Side-chain changes in a minibinder against the toxin RelE

The starting design was an 87-residue minibinder that laid its first and third helices against a mostly helical face of the addiction module toxin RelE from Sphingopyxis. Every structure and every statement about binding here came from prediction, with nothing measured.

Target sequence: MLGIIWSEKAIADLVALNDWLTKYRRPLEAAESIRAIRDQVSRLDRFPAVGSPVHAGTRKLLIKGQPFVLLYELVDHRLIILRLVHNRSDWQSLL

Starting design: QSLKQKTFFEVLGLIDELIDVIYKARKEGAPEEFVKQMDSVIAQAETKISLYKALAEPKDQPIINFLVNWKDDLKKQFDDLIAKLRQ

The predicted pose of the binder on its target:
Amino acid sequence: MLGIIWSEKAIADLVALNDWLTKYRRPLEAAESIRAIRDQVSRLDRFPAVGSPVHAGTRKLLIKGQPFVLLYELVDHRLIILRLVHNRSDWQSLL
Amino acid sequence: QSLKQKTFFEVLGLIDELIDVIYKARKEGAPEEFVKQMDSVIAQAETKISLYKALAEPKDQPIINFLVNWKDDLKKQFDDLIAKLRQ
Repeated sequence: MLGIIWSEKAIADLVALNDWLTKYRRPLEAAESIRAIRDQVSRLDRFPAVGSPVHAGTRKLLIKGQPFVLLYELVDHRLIILRLVHNRSDWQSLL
Repeated sequence: QSLKQKTFFEVLGLIDELIDVIYKARKEGAPEEFVKQMDSVIAQAETKISLYKALAEPKDQPIINFLVNWKDDLKKQFDDLIAKLRQ
């Protein structure tokens, strides 16, 4: 099993995502969306290469059912979650 | 992965359990066992949030607020649901 490590920025992104969700959804629905995102991220331990390469070892994964992109890298059998951002944001500038 | 990050994700796991109790109550009604289960998971979440606070730095305050508010919001949703089901 690969280790999945969340960068500090990725954790802050998750918190910011919840704030964004609660503007438009009830707290329970926002919490379910966050759980669904975390479940998709956890599956990367089995399928680490499923995301598309975008730059210098960084991969992107479109989160199913949500308008979000996960940016991650696979280094030395570890998965590092770099960012979790809206798919229409200027996320390419983060690379 | 630091103990702080580990504790953060442990709290999220307990939030998942709160969600599960809410959905169970929606489906099956409001037996006292579900109220006791909610109280137990809340107590566990409060313990882990206290541990997170002990590990936290000043920059982590927004994360602390997020965890506390999320727990409290779900508890409120559960209490409102129980009140409705028992009318």

Along binder helix 1, Q5, F8 and F9 covered the target's W6, I11 and L14. Binder D16 and D20 faced target R35 and R38, while binder I19, I22 and Y23 gathered around target L28. From helix 3, K59 paired with target E8, and residues from F66 to Q77 lined a surface running from target V15 to P27 and L28.

The first mutant, Y23R in helix 1, came out ahead in the prediction. The tyrosine had rested against target L28 and E32, whereas the arginine formed a salt bridge with E32. Giving that acid a better partner probably outweighed the like charges now close together: binder R23 near target R35, and binder R26 near the target's own R26. This mutant became the working design.

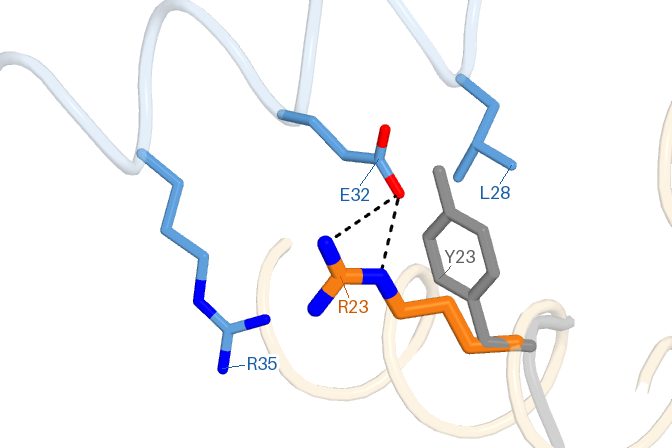
Y23R beside target L28, E32 and R35, with the old side chain gray, the new one orange and target residues blue. Throughout, dashed lines are the polar contacts of just the one model drawn; the description keeps to bonds found in a majority of the models.

With I19G, computed binding went down sharply. The isoleucine had reached from helix 1 to target L28, A31 and E32, but glycine only grazed L28, and binder D16 lost its salt bridge to target R38. Removing the side chain likely left a hydrophobic patch uncovered, and glycine may also have loosened the helix. I19 stayed.

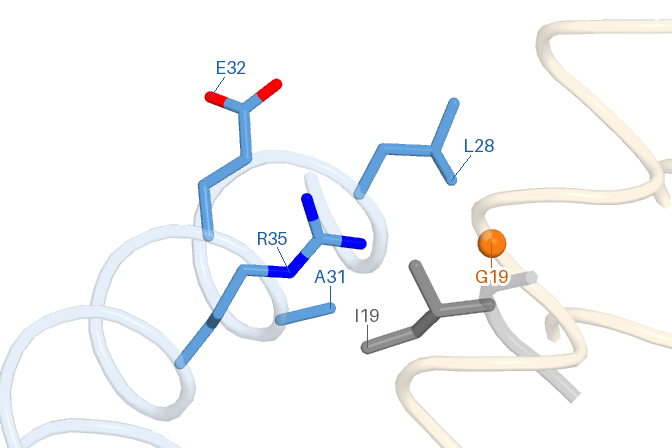
I19G with target L28, A31, E32 and R35.

R23K left computed binding about where it was. Lysine preserved the salt bridge to target E32 and no longer sat close to target R35. Either basic side chain seemed to serve, and the working design kept arginine.

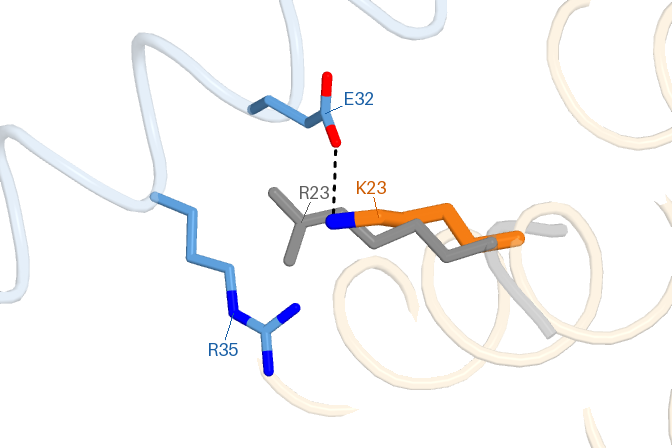
R23K with target E32 and R35.

Q1M, at the binder's N-terminus, fell behind in the prediction and was dropped. Glutamine had only brushed target I4 and I5, and methionine brushed I4 alone. Such marginal contacts did not explain the loss.

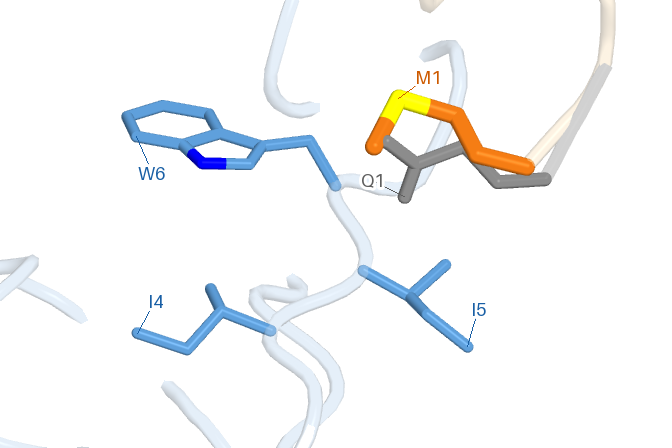
Q1M near target I4, I5 and W6.

Computed binding went down with Q77R in helix 3. Glutamine had lain against target P27 and L28 and hydrogen-bonded to the L28 backbone. Arginine retained only the P27 contact, while binder I22 and L74 came away from target L28, and binder D73 from P27. The amide may have helped seat this whole end of the interface, and it was retained.

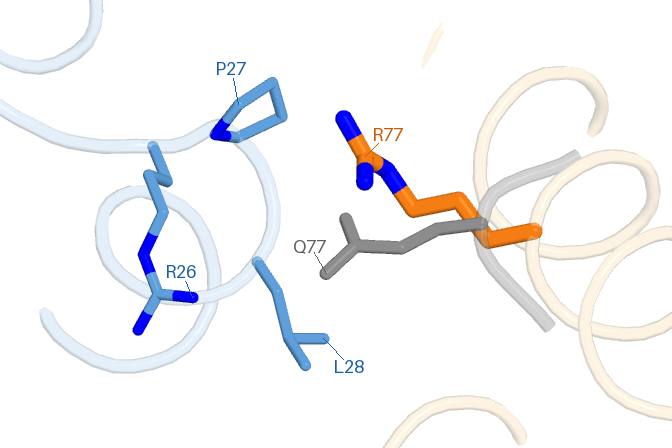
Q77R with target R26, P27 and L28.

F8Y in helix 1 came out far behind in the prediction and was set aside. Phenylalanine had nestled against target I11 and L14. The mutant could not be placed reliably on the target, so its contacts were unknown, but a hydroxyl would plausibly be costly to bury between those nonpolar side chains.

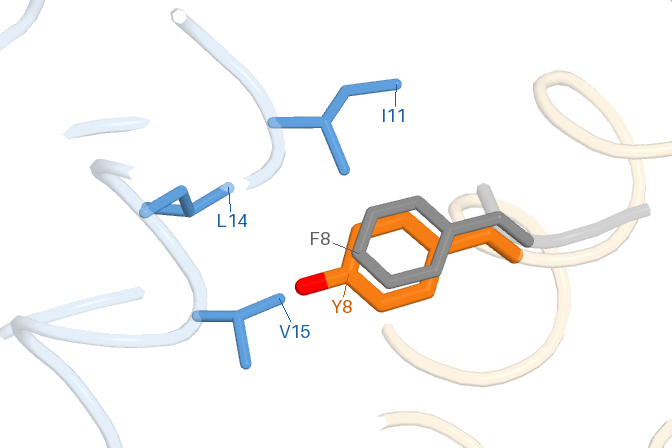
F8Y with target I11, L14 and V15.

Q5A sent computed binding steeply down. Near the start of helix 1, glutamine had hydrogen-bonded to the backbone of target W6 and touched both W6 and I11. The mutant yielded no trustworthy arrangement of the complex. An alanine side chain cannot make that hydrogen bond, which suggested that the link to the target's strand was an anchor. Q5 remained.

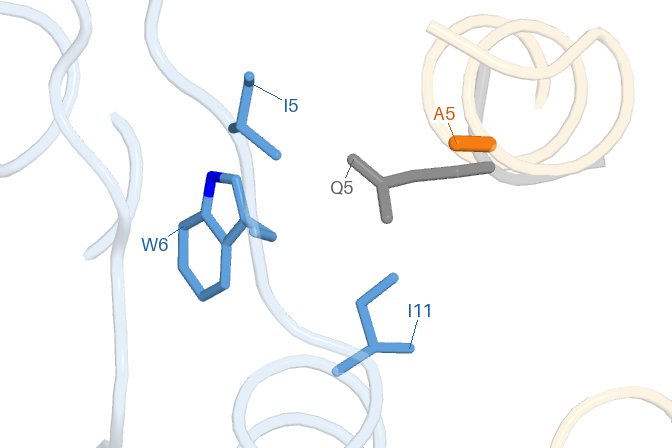
Q5A laid onto the earlier design's pose, with target I5, W6 and I11.

For K59T in helix 3, the prediction showed a large fall in binding. Lysine had formed a salt bridge with target E8, and the mutant's position on the target was uncertain. Threonine is short and uncharged, so loss of the ion pair was the likely cause. The working design kept K59.

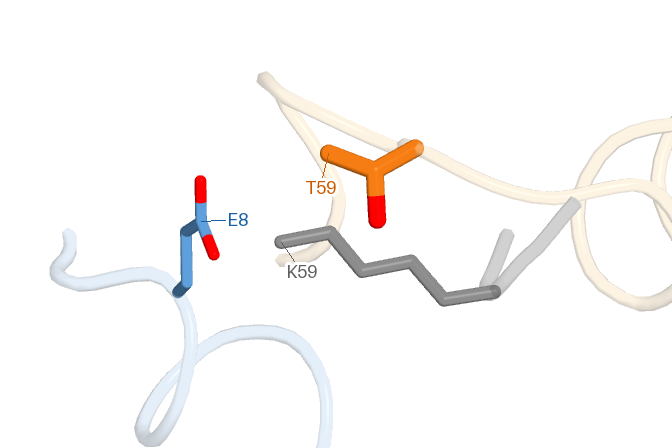
K59T laid onto the earlier design's pose, with target E8.

The D16Q mutant landed far behind the working design in the prediction. From the middle of helix 1, aspartate had made salt bridges with target R35 and R38. Glutamine still touched R35 and hydrogen-bonded to R38, and new hydrogen bonds appeared elsewhere as some packing was lost. A neutral amide was apparently a poor substitute for a negative charge between these arginines, and D16 stayed.

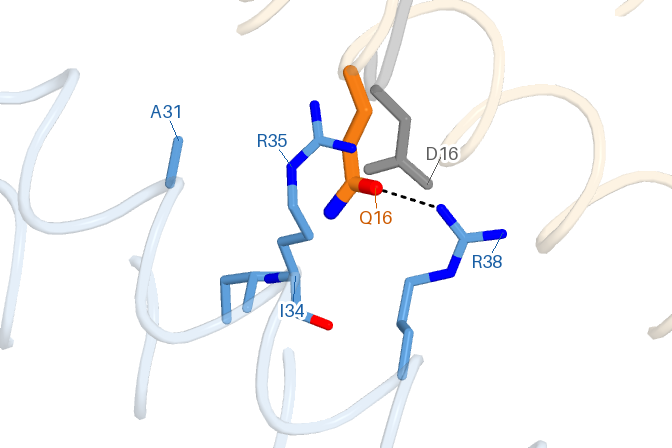
D16Q with target A31, I34, R35 and R38.

Computed binding went up with R26Q in helix 1. The binder's arginine had stood close to target R26, positive against positive. Glutamine removed that pairing and only skimmed target L28. Nearby, binder R23 gained contact with target L28 and a salt bridge to E29, and was no longer close to R35. Relief of repulsion probably mattered more than any contact made by glutamine itself. R26Q joined Y23R in the working design.

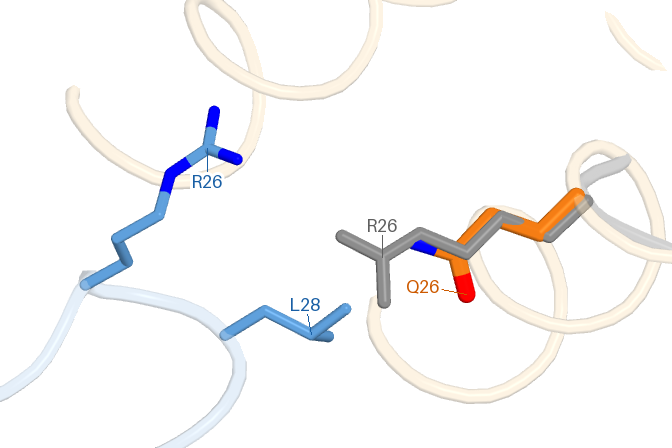
Binder R26Q with target R26 and L28.

D73M in helix 3 came out about level in the prediction and was not carried forward. Methionine leaned on target P27 as aspartate had. Binder F8 and W70 gained contacts while R23 and L74 lost some, shifts that may have offset one another.

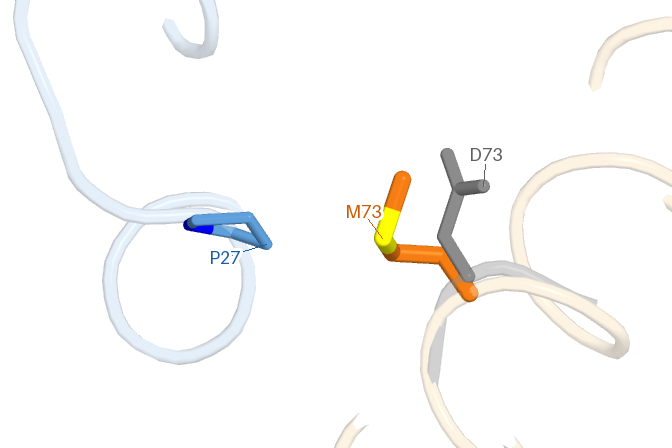
D73M with target P27.

F8Y, now made in the design carrying R26Q, drove computed binding far down. This time the tyrosine was modelled against target I11 and L14, just like phenylalanine, and binder R23 lost its bridge to target E29. That bridge had also vanished with D73M at no evident cost, so the hydroxyl on a nonpolar patch remained the likelier explanation. F8 was kept.

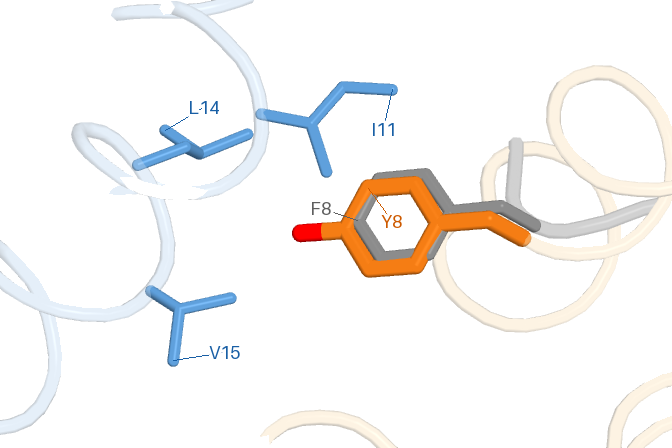
F8Y beside target I11, L14 and V15.

D73G made no appreciable difference to computed binding. Glycine gave up most of the contact with target P27, while binder Q77 picked up one with target R26. With aspartate, methionine and glycine all faring alike, this side chain seemed to contribute little. The working design was unchanged.

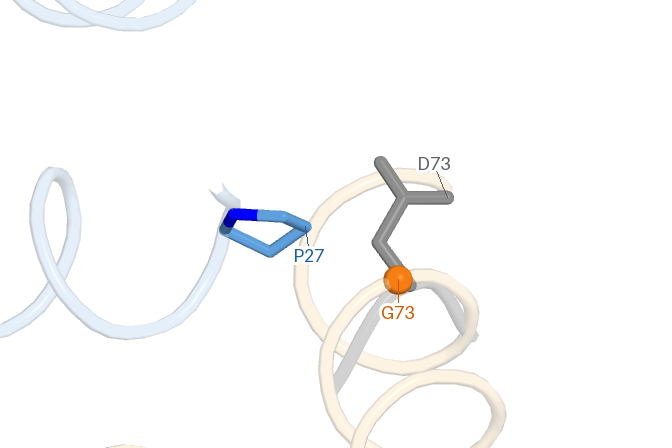
D73G with target P27.

The prediction put R23N roughly even with the working design. Arginine had touched target L28 and formed salt bridges with E29 and E32, whereas asparagine offered a hydrogen bond to E32. This refined the reading of Y23R: the position appeared to favor a well-placed polar partner for E32, without requiring a positive charge. R23 remained.

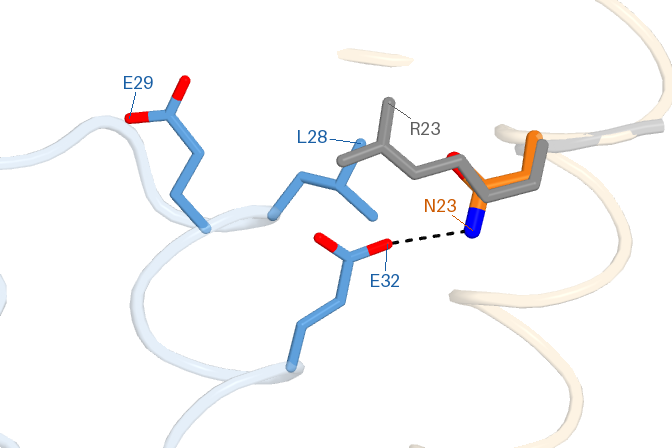
R23N with target L28, E29 and E32.

W70T in helix 3 raised computed binding. Tryptophan had lain against target A31 and I34, while threonine barely reached N18 and A31, and binder R23 lost its bridge to target E29. The contacts did not account for the gain, although a smaller residue might have let the neighboring surfaces settle more comfortably. The mutation entered the working design.

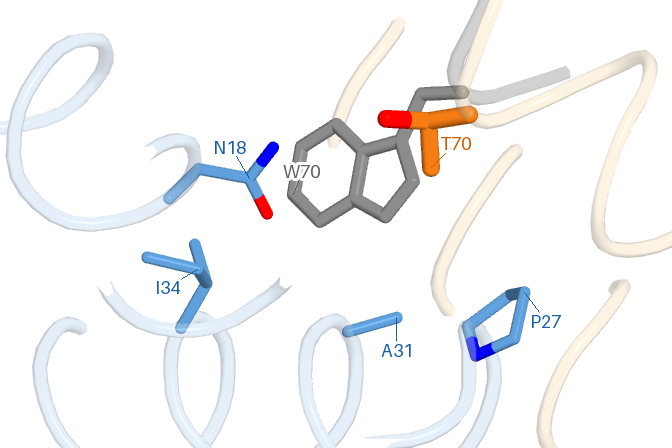
W70T with target N18, P27, A31 and I34.

In this background, R23K held computed binding about steady. Lysine made the same salt bridge to target E32 as arginine and also rested against that residue. The two again looked interchangeable, and arginine was kept.

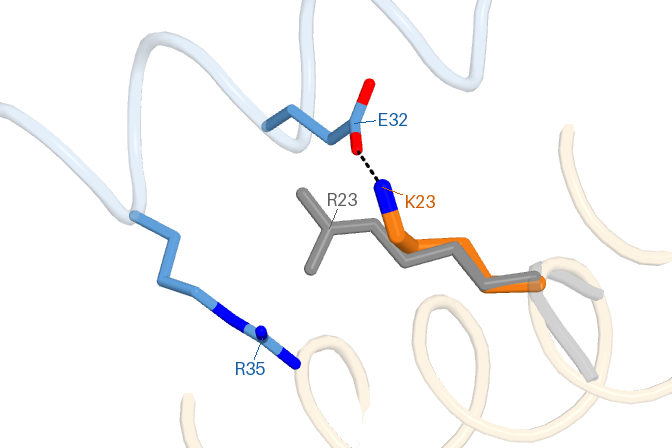
R23K beside target E32 and R35.

The best design overall carried Y23R, R26Q and W70T. It came out far ahead of the start in the prediction, with a confidently modelled interface.

Final design: QSLKQKTFFEVLGLIDELIDVIRKAQKEGAPEEFVKQMDSVIAQAETKISLYKALAEPKDQPIINFLVNTKDDLKKQFDDLIAKLRQ

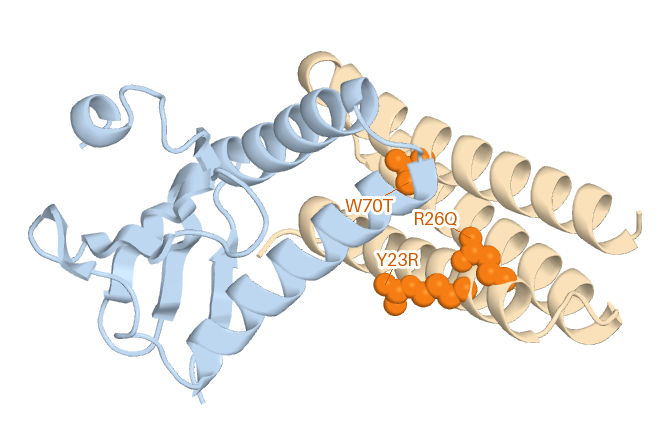
The final complex, with the target pale blue, the binder pale orange and side chains that differ from the start as orange spheres.

Against this target, the predictions favored an interface carried largely by binder helix 1. It called for glutamine at position 5 to reach the backbone of target W6, phenylalanine at 8 against target I11 and L14, an acid at 16 between target R35 and R38, and a substantial hydrophobic side chain at 19 over target L28 and A31. On helix 3, they favored lysine at 59 opposite target E8, glutamine at 77 for the backbone of target L28, and threonine over tryptophan at 70. Binder position 23 accepted arginine, lysine or asparagine as a partner for target E32, and position 73 tolerated very different residues.

The predictions argued against placing a positive charge at binder position 26, beside the target's arginine, or putting arginine at 77 or methionine at 1. They weighed most heavily against adding a hydroxyl at 8, neutralizing 16 or 59, and trimming the side chains at 5 or 19.